# Interface variants of an antibody Fv against FlgN

The target is flagellar biosynthesis protein FlgN from Clostridiaceae.

Target sequence: MLLELKHIMEEEYTVLKKLLEALREQNRYLVRREAFNLDKIVKILEERSKNVALLEMKRRKLTKNRPMREIIEEAKDDNLKKIYEDIVEVLQKMQFQKDTNEALIKHGMIFTHQMLRALNPNVEAKTYNSIGRSR

Starting Fv, numbered sequentially along each chain: VH: QVQLVQSGAEVKKPGASVKVSCKASGYTFTEEYIHWVRQAPGQGLEWMGYIRPKNDYKSYHQNFKDRVTMTRDTSISTAYMELSRLRSDDTAVYYCARAEQDYFPENPLDIWGQGTTVTVSS VL: DIVMSQSPSSLSASVGDRVTITCKSSQSLLNLLTGENYLAWYQQKPGKSPKLLIYYADTRASGVPDRFSGSGSGTDFTLTISSLQPEDFATYYCQQSVSGYTFGQGTKLEIK

Backbone model:
């Protein structure tokens, strides 16, 4: 049903915007080296990622895993197309922010690992390529 | 029917730049992503980045971000990749490839150009 | 970058043989936002561009014969060719798209 699909996608768009905001907050905490806030934002990122995953499962079940491009072309519905394009735009912004944060974490983790080794030479910590990827 | 046709082979000296073109046909150019992938002789495939022709959004691999520029001209359905400050280890075949735009941007590369050989020698 | 390791680097086989090629990633390829494994397989013949065979670990691309199948999840993936044909002798690459795009080093399949 087209109406149920639009509802799921509107909900997903709302949660994706909140996830993007959390990634932007993470960037700010990384730049300012706010260690306590970095712990807190990781949990928020995880929670909001779970919410997106639940909505994605609903969307894929409703659409039977068909590509959204096919559904939009068949439906010829301007509101559905608008919601789709808004989601694609948010996802691109999230990828950019995630990549930016990963670069900062990579350089900051190298510094942090070096400092930890100085204080406790036997400590080895996992190096992250992406903070959104440490699942 | 869907195809990507690339510009011809290039021979360059170190320090020069190269600009490879990739002309799309058989689909709506602005609706899909264009990626660039290179392959050095006898080596595997190396992803360089992508461009979204609809809005000119770009994402470059870290190894290339300081030397690569990806552009497009939507009026002629053509994407471009320019690599500057060439070195001999930039000798490779350069491919453009299409990824369908769907919900998430990490779609596979379903259509490939024929490749453009770039040789960098002194 | 996520490291992609293929095994074997090369193999020889006869027409009609069943072949398996494995691919291992340094990190899980399960995208937590989608629930899919972002692993693709490509075929490349000498002097030609790569051709997409499999995506999402186990989904066959359009026009790809059903003798090609993919399986696996997380970090361990397999491409299977159930009965080799003469046109299947090529180099095969796995590829992840969870964090950028990284390819395995390739597996060259040669005629015995």
């Amino acid at each position: 049903m087209l109406l149920e699909l639009k509802h799921i996608m509107e909900e997903e768009y709302t949660v994706l915007k909140k996830l993007l905001e959390a990634l932007r907050e993470q960037n700010r905490y990384l730049v300012r080296r706010e260690a306590f806030n970095l712990d807190k934002i990781v949990k928020i990122l995880e929670e909001r990622s779970k919410n997106v995953a639940l909505l994605e499962m609903k969307r894929r079940k409703l659409t039977k895993n068909r590509p959204m491009r096919e559904i939009i072309e068949e439906a010829k519905d301007d509101n559905l197309k608008k919601i789709y394009e808004d989601i694609v735009e948010v996802l691109q912004k999230m990828q950019f922010q995630k990549d930016t944060n990963e670069a900062l974490i990579k350089h900051g983790m190298i510094f942090t690992h070096q400092m930890l080794r100085a204080l406790n030479p036997n400590v080895e910590a996992k190096t992250y390529n992406s903070i959104g990827r440490s699942r | 029917q869907v195809q990507l046709v690339q510009s011809g082979a290039e021979v360059k000296k170190p320090g020069a730049s190269v600009k490879v073109s990739c002309k799309a046909s058989g689909y709506t150019f602005t609706e899909e992503y264009i990626h660039w992938v290179r392959q050095a002789p006898g080596q595997g495939l190396e992803w360089m980045g992508y461009i979204r022709p609809k809005n000119d959004y770009k994402s470059y691999h870290q190894n290339f971000k300081d030397r690569v520029t990806m552009t497009r001209d939507t009026s002629i359905s053509t994407a471009y990749m320019e690599l500057s400050r060439l070195r001999s280890d930039d000798t490779a075949v350069y491919y453009c490839a299409r990824a369908e735009q769907d919900y998430f941007p990490e779609n596979p590369l379903d259509i490939w150009g024929q490749g453009t050989t770039v040789t960098v020698s002194s | 970058d996520i490291v992609m390791s293929q095994s074997p680097s090369s193999l020889s086989a006869s027409v009609g043989d069943r072949v398996t090629i494995t691919c291992k990633s340094s990190q899980s390829l399960l995208n937590l936002l989608t629930g899919e494994n972002y692993l693709a397989w490509y075929q490349q013949k000498p002097g030609k561009s790569p051709k997409l065979l499999i995506y999402y670990a186990d989904t066959r691309a359009s026009g790809v014969p059903d003798r090609f199948s993919g399986s696996g999840s997380g970090t361990d993936f397999t491409l299977t060719i159930s009965s080799l044909q003469p046109e299947d002798f090529a180099t095969y690459y796995c590829q992840q798209s969870v964090s950028g795009y990284t390819f395995g080093q390739g597996t060259k399949l040669e005629i015995k």

All structures and binding changes described here are computational predictions, unconfirmed by measurement.

## Heavy-chain CDR-H3 and CDR-H1

Trial 1 combines heavy-chain E31L and Y103R. In the starting design, E31 rests against target R69, while Y103 hydrogen-bonds to target E12 and nestles among target E56, R59, M68, Y84 and I87. With these swaps, the binder is expected to bind far less tightly. The variant cannot be placed reliably on the target, so its contacts are unknown. Arginine may suit the partly hydrophobic pocket poorly, although the two swaps cannot be judged separately.

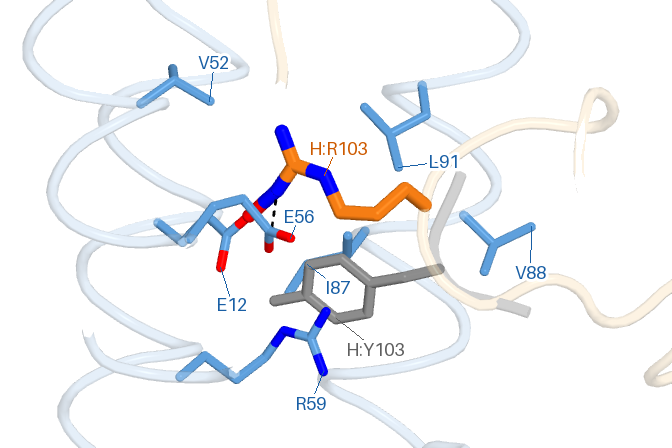
Heavy-chain Y103R, with the old side chain in gray, the new one in orange and target residues including E12, E56, R59 and I87 in blue. These views use one predicted model apiece and draw its polar contacts as dashes; the discussion ignores those that don't recur across predictions.

Trial 2 makes heavy-chain Y103I alone, replacing the same ring and its bond to target E12. Modelling indicates that the swap weakens the interface relative to the parent sequence, meaning the best design so far. No dependable pose emerges. Hydrophobicity alone appears insufficient, perhaps because isoleucine lacks tyrosine's reach, flat face and hydroxyl.

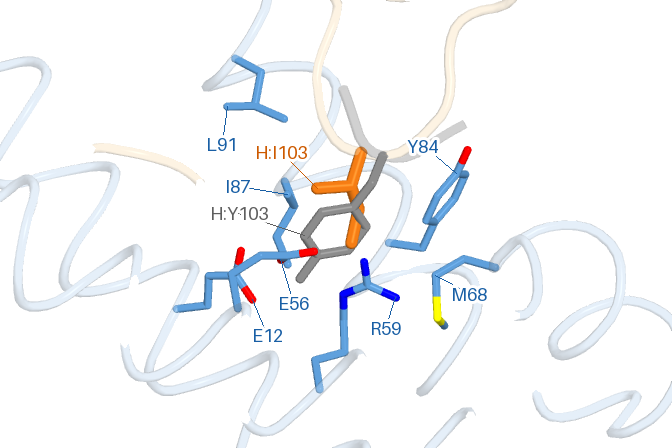
Heavy-chain Y103I with target E12, E56, R59, M68, Y84 and I87.

Trial 3 puts a polar amide in place of that pocket-filling ring, through heavy-chain Y103Q. Predicted affinity for the target worsens greatly, and the binding geometry is again unresolved. Glutamine can form hydrogen bonds but probably cannot reproduce the broad packing of an aromatic ring.

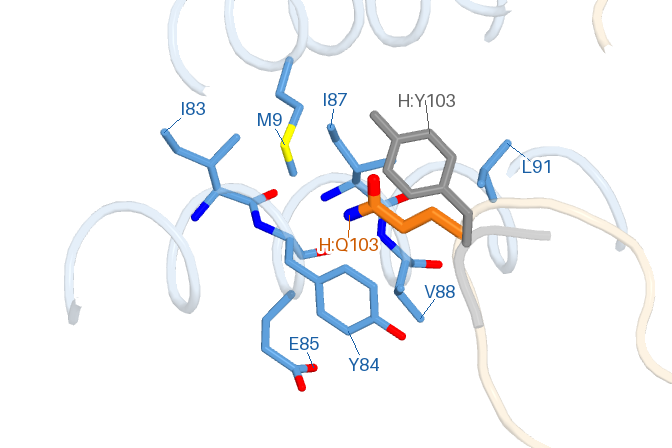
Heavy-chain Y103Q overlaid on the parent sequence's pose, with target M9, Y84, I87 and L91.

## Contacts across both chains

Trial 4 pairs heavy-chain Y33L with light-chain T34E. The tyrosine hydrogen-bonds to target Q92, and the threonine's backbone to target R60. The pair is predicted to be unfavorable for binding. Without a trustworthy pose, the loss cannot be assigned to either swap, but an acid near target R60 evidently does not guarantee a gain.

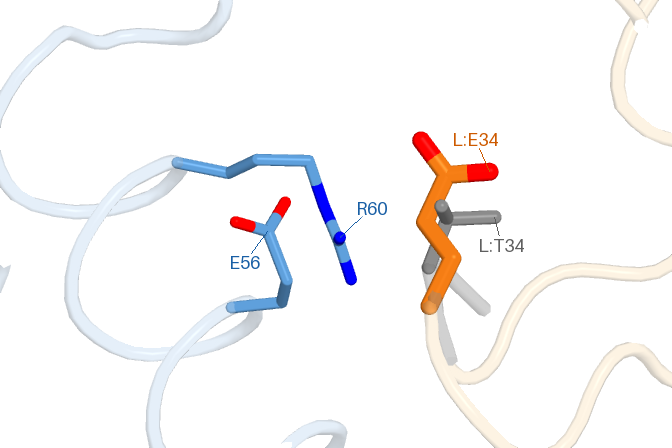
Light-chain T34E with target E56 and R60.

Trial 5 introduces heavy-chain Q101Y and light-chain L33S. The glutamine contacts target V88 and bonds through its backbone to target Y84, while the leucine lies against target L19, S49 and V52. With both swaps, binding is expected to be much weaker. The new contacts are uncertain. Serine may leave a largely hydrophobic patch uncovered, the bulkier tyrosine may disturb CDR-H3, or both.

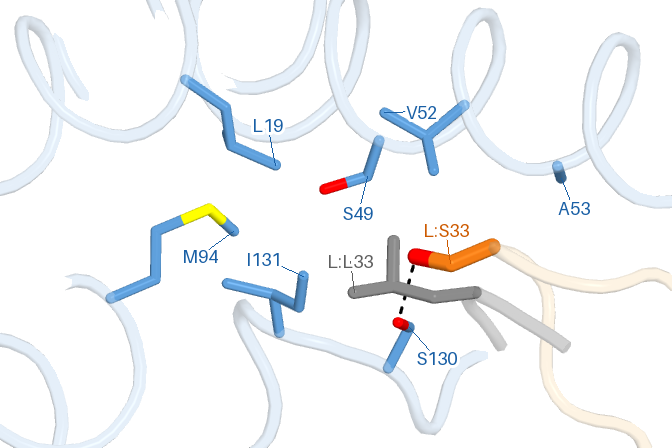
Light-chain L33S with target L19, S49, V52 and A53.

Trial 6 combines heavy-chain Y33P, replacing the partner of target Q92, with light-chain S99N, at a residue that only grazes target E102. The model suggests that the interface stays about as strong, and the parent sequence is retained. Neither new residue holds a persistent target contact. The tyrosine's hydrogen bond therefore seems dispensable, at least in this pairing.

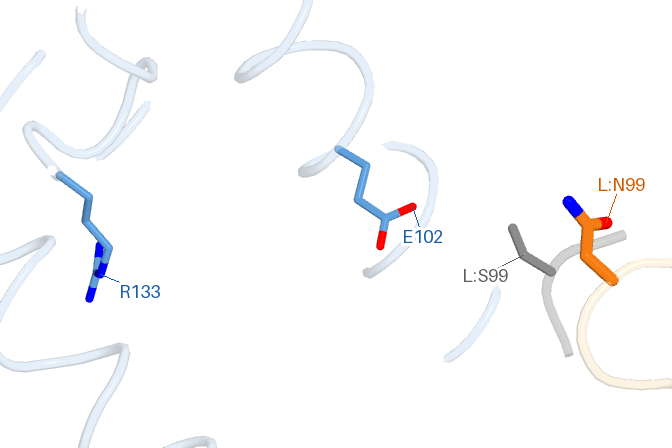
Light-chain S99N with target E102 and R133.

Trial 7 makes heavy-chain E106D and light-chain E36L. The two glutamates merely brush target Q95 and R60, respectively. Computed affinity improves greatly, and this variant becomes the parent sequence. Heavy-chain D106 remains marginal to target Q95, but light-chain L36 now lies against target R60, and heavy-chain D102 gains a hydrogen bond to target Y84. Leucine plausibly suits the aliphatic stem of the arginine, while the shorter acid may adjust CDR-H3; this trial isolates neither effect.

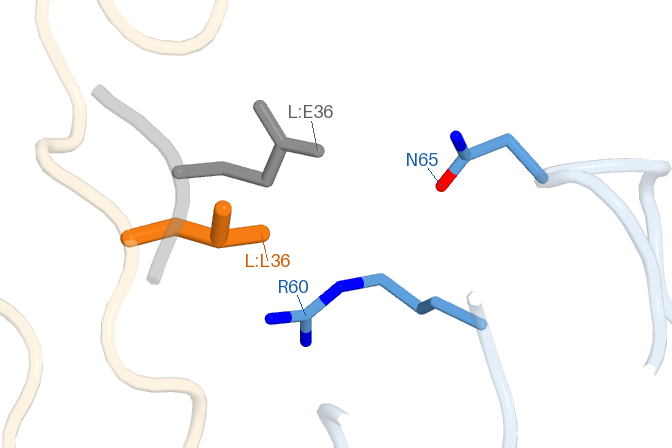
Light-chain E36L with target R60 and N65.

Trial 8 couples the reversion heavy-chain D106E with light-chain L32I. The aspartate makes slight contact with target Q95, and the leucine with target S49, K50 and A53. The combination is predicted to be strongly unfavorable for binding. No reliable complex is obtained, and such faint original contacts do not explain the loss. An effect on loop shape is possible.

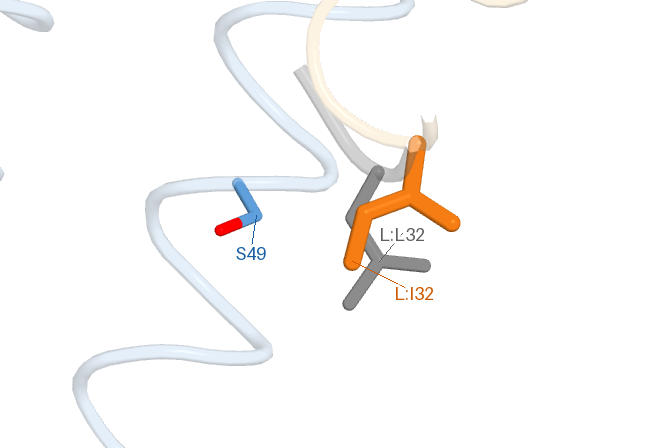
Light-chain L32I with target S49.

Trial 9 tests heavy-chain Y33D alone. In the current parent sequence, this tyrosine has no lasting contact with the target. With aspartate, the binder is expected to bind far less tightly. The pose is indeterminate, and the contacts offer no explanation. Since proline was tolerated in trial 6, the added negative charge is a likelier cause than the missing ring.

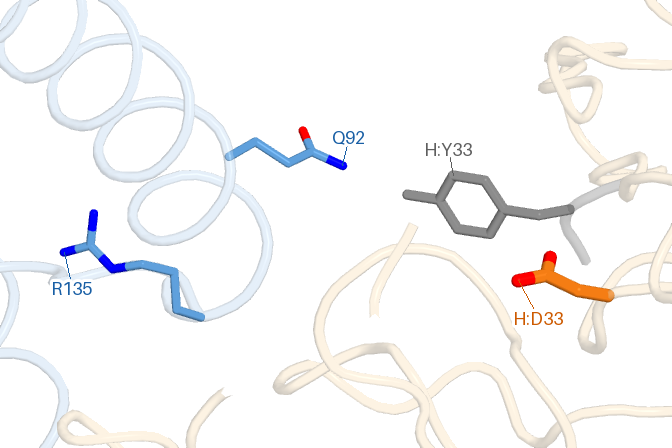
Heavy-chain Y33D with target Q92 and R135.

## CDR-L1 and the heavy-chain loops

Trial 10 joins heavy-chain Y103E to light-chain L32S. The tyrosine now sits among target M9, E56, R59, M68, Y84 and I87, and the leucine skims target S49, K50 and A53. Modelling points to a greatly weakened interface, with no well-defined pose. Glutamate would sacrifice aromatic packing and might be repelled by target E56, although the serine could also contribute.

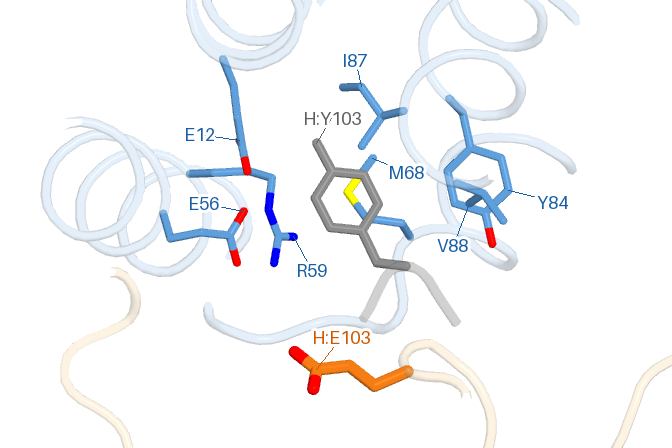
Heavy-chain Y103E overlaid on the parent sequence's pose, with target E12, E56, R59, M68 and Y84.

Trial 11 makes light-chain L32I alone, at the same loose contact with target S49, K50 and A53. Predicted affinity worsens. The isoleucine settles against target S49, and heavy-chain Q101 gains contact with target V88, so the contacts do not account for the decline. Branching nearer the backbone may strain CDR-L1. The larger loss in trial 8 suggests that heavy-chain D106E carried a cost of its own there.

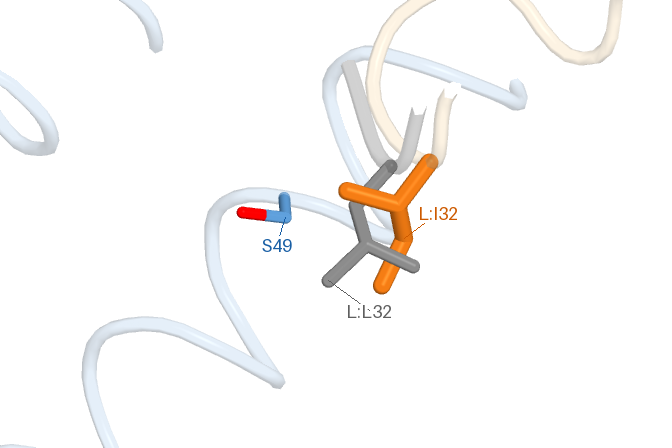
Light-chain L32I beside target S49.

Trial 12 combines light-chain L32I, again replacing the leucine near target S49, with heavy-chain E32D, which shortens an acid salt-bridged to target R69. The pair is predicted to be favorable for binding, and both swaps enter the parent sequence. Heavy-chain D32 keeps the salt bridge, while light-chain I32 only grazes target S49 and A53. Heavy-chain R52 and K54 gain salt bridges to target E89, and heavy-chain Q101 meets target V88. In exchange, heavy-chain D102 loses its bond to target Y84, heavy-chain Y103 leaves target M9, and light-chain L33 loses a backbone hydrogen bond with target A53.

Comparison with trial 11 attributes the gain to heavy-chain E32D, at least alongside the isoleucine. The shorter acid may draw the heavy chain into a position from which CDR-H2 reaches target E89.

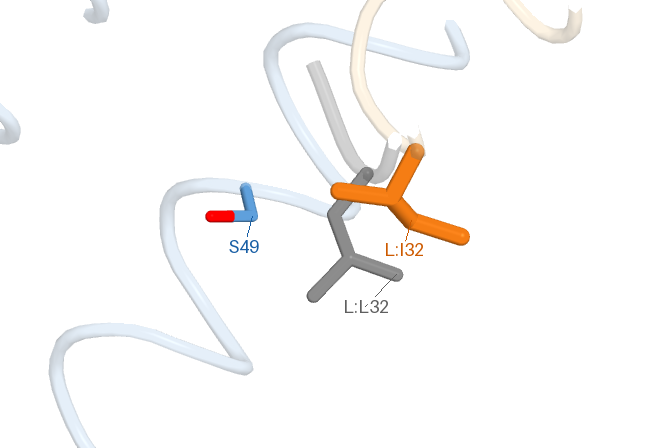
The light-chain L32I swap and target S49.

Trial 13 introduces heavy-chain D102R and F104Y. The aspartate lies along target P67, M68 and R69, hydrogen-bonding to the backbone of the latter two, and the phenylalanine presses against target E56 and L91. With these swaps, much weaker binding is expected. Heavy-chain Y104 preserves the ring's contacts and adds a hydrogen bond to target E12, but heavy-chain R102 only skims target Y84 and V88. The bridge from heavy-chain K54 to target E89 also disappears. A likely cause is that arginine cannot accept hydrogen bonds from backbone amides as aspartate does, although neither swap is tested alone.

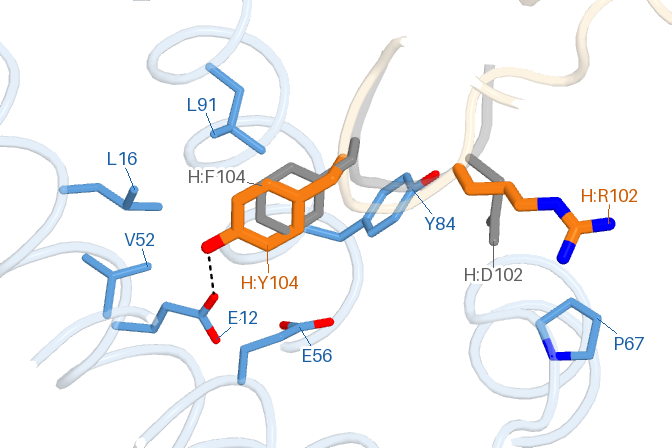
Heavy-chain F104Y and D102R with target E12, E56, P67, Y84 and L91.

Trial 14 makes light-chain G35T, at a glycine with no consistent target contact. The model indicates a stronger interface, and the swap is carried forward. The threonine hydrogen-bonds to target R60, the backbone of heavy-chain Y103 bonds to target Y84, and light-chain I32 closes against target S49. The added bond probably helps, and replacing a flexible glycine may also steady the loop.

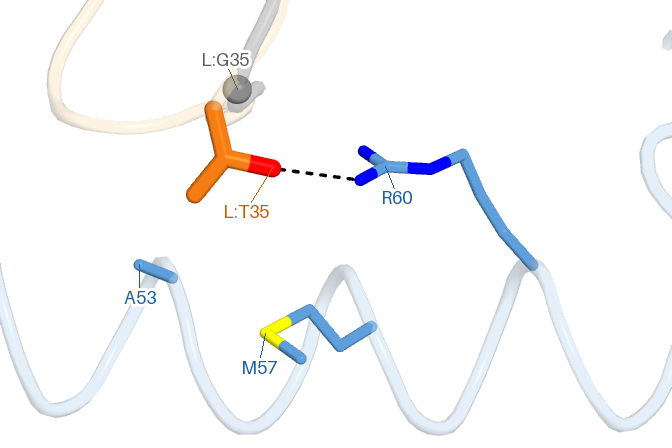
Light-chain G35T with target A53, M57 and R60.

## The whole interface

The best design is that of trial 14, which is predicted to bind far more tightly than the starting Fv. It carries heavy-chain E32D and E106D together with light-chain L32I, G35T and E36L.

Final sequence: VH: QVQLVQSGAEVKKPGASVKVSCKASGYTFTEDYIHWVRQAPGQGLEWMGYIRPKNDYKSYHQNFKDRVTMTRDTSISTAYMELSRLRSDDTAVYYCARAEQDYFPDNPLDIWGQGTTVTVSS VL: DIVMSQSPSSLSASVGDRVTITCKSSQSLLNILTTLNYLAWYQQKPGKSPKLLIYYADTRASGVPDRFSGSGSGTDFTLTISSLQPEDFATYYCQQSVSGYTFGQGTKLEIK

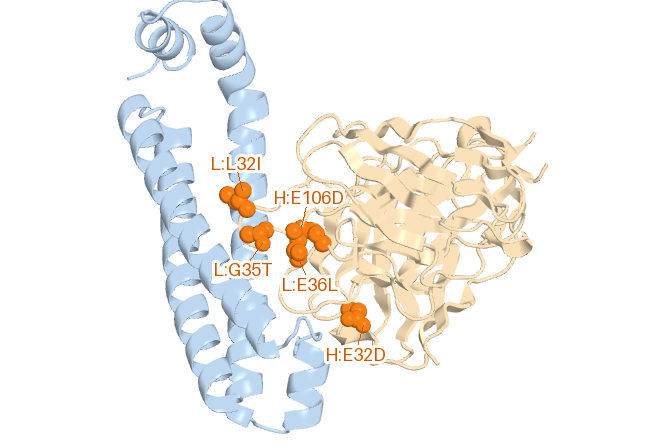
The whole final complex, with the target in pale blue, the binder in pale orange and side chains that differ from the start as orange spheres.

The predictions favor an interface centered on CDR-H3. Heavy-chain Y103 supplies a ring for the pocket around target M68, Y84 and I87, and a hydroxyl for target E12. Beside it, heavy-chain D102 offers a short acid to the target backbone at M68 and R69, and heavy-chain F104 covers target E56 and L91. Complementary charges flank this core, with heavy-chain D32 facing target R69 and heavy-chain R52 facing target E89. Aspartate also appears preferable to glutamate at heavy-chain position 106.

In CDR-L1, the favored arrangement keeps hydrophobic light-chain L33 against target L19 and V52. It surrounds target R60 with uncharged partners: the light-chain T34 backbone, a hydrogen bond from T35 and nonpolar contact from L36. The predictions argue against replacing heavy-chain Y103, placing aspartate at heavy-chain position 33, or making light-chain L32I alone. On the less direct evidence of paired swaps, they also disfavor reversing the charge of heavy-chain D102 or trading light-chain L33 for a small polar residue.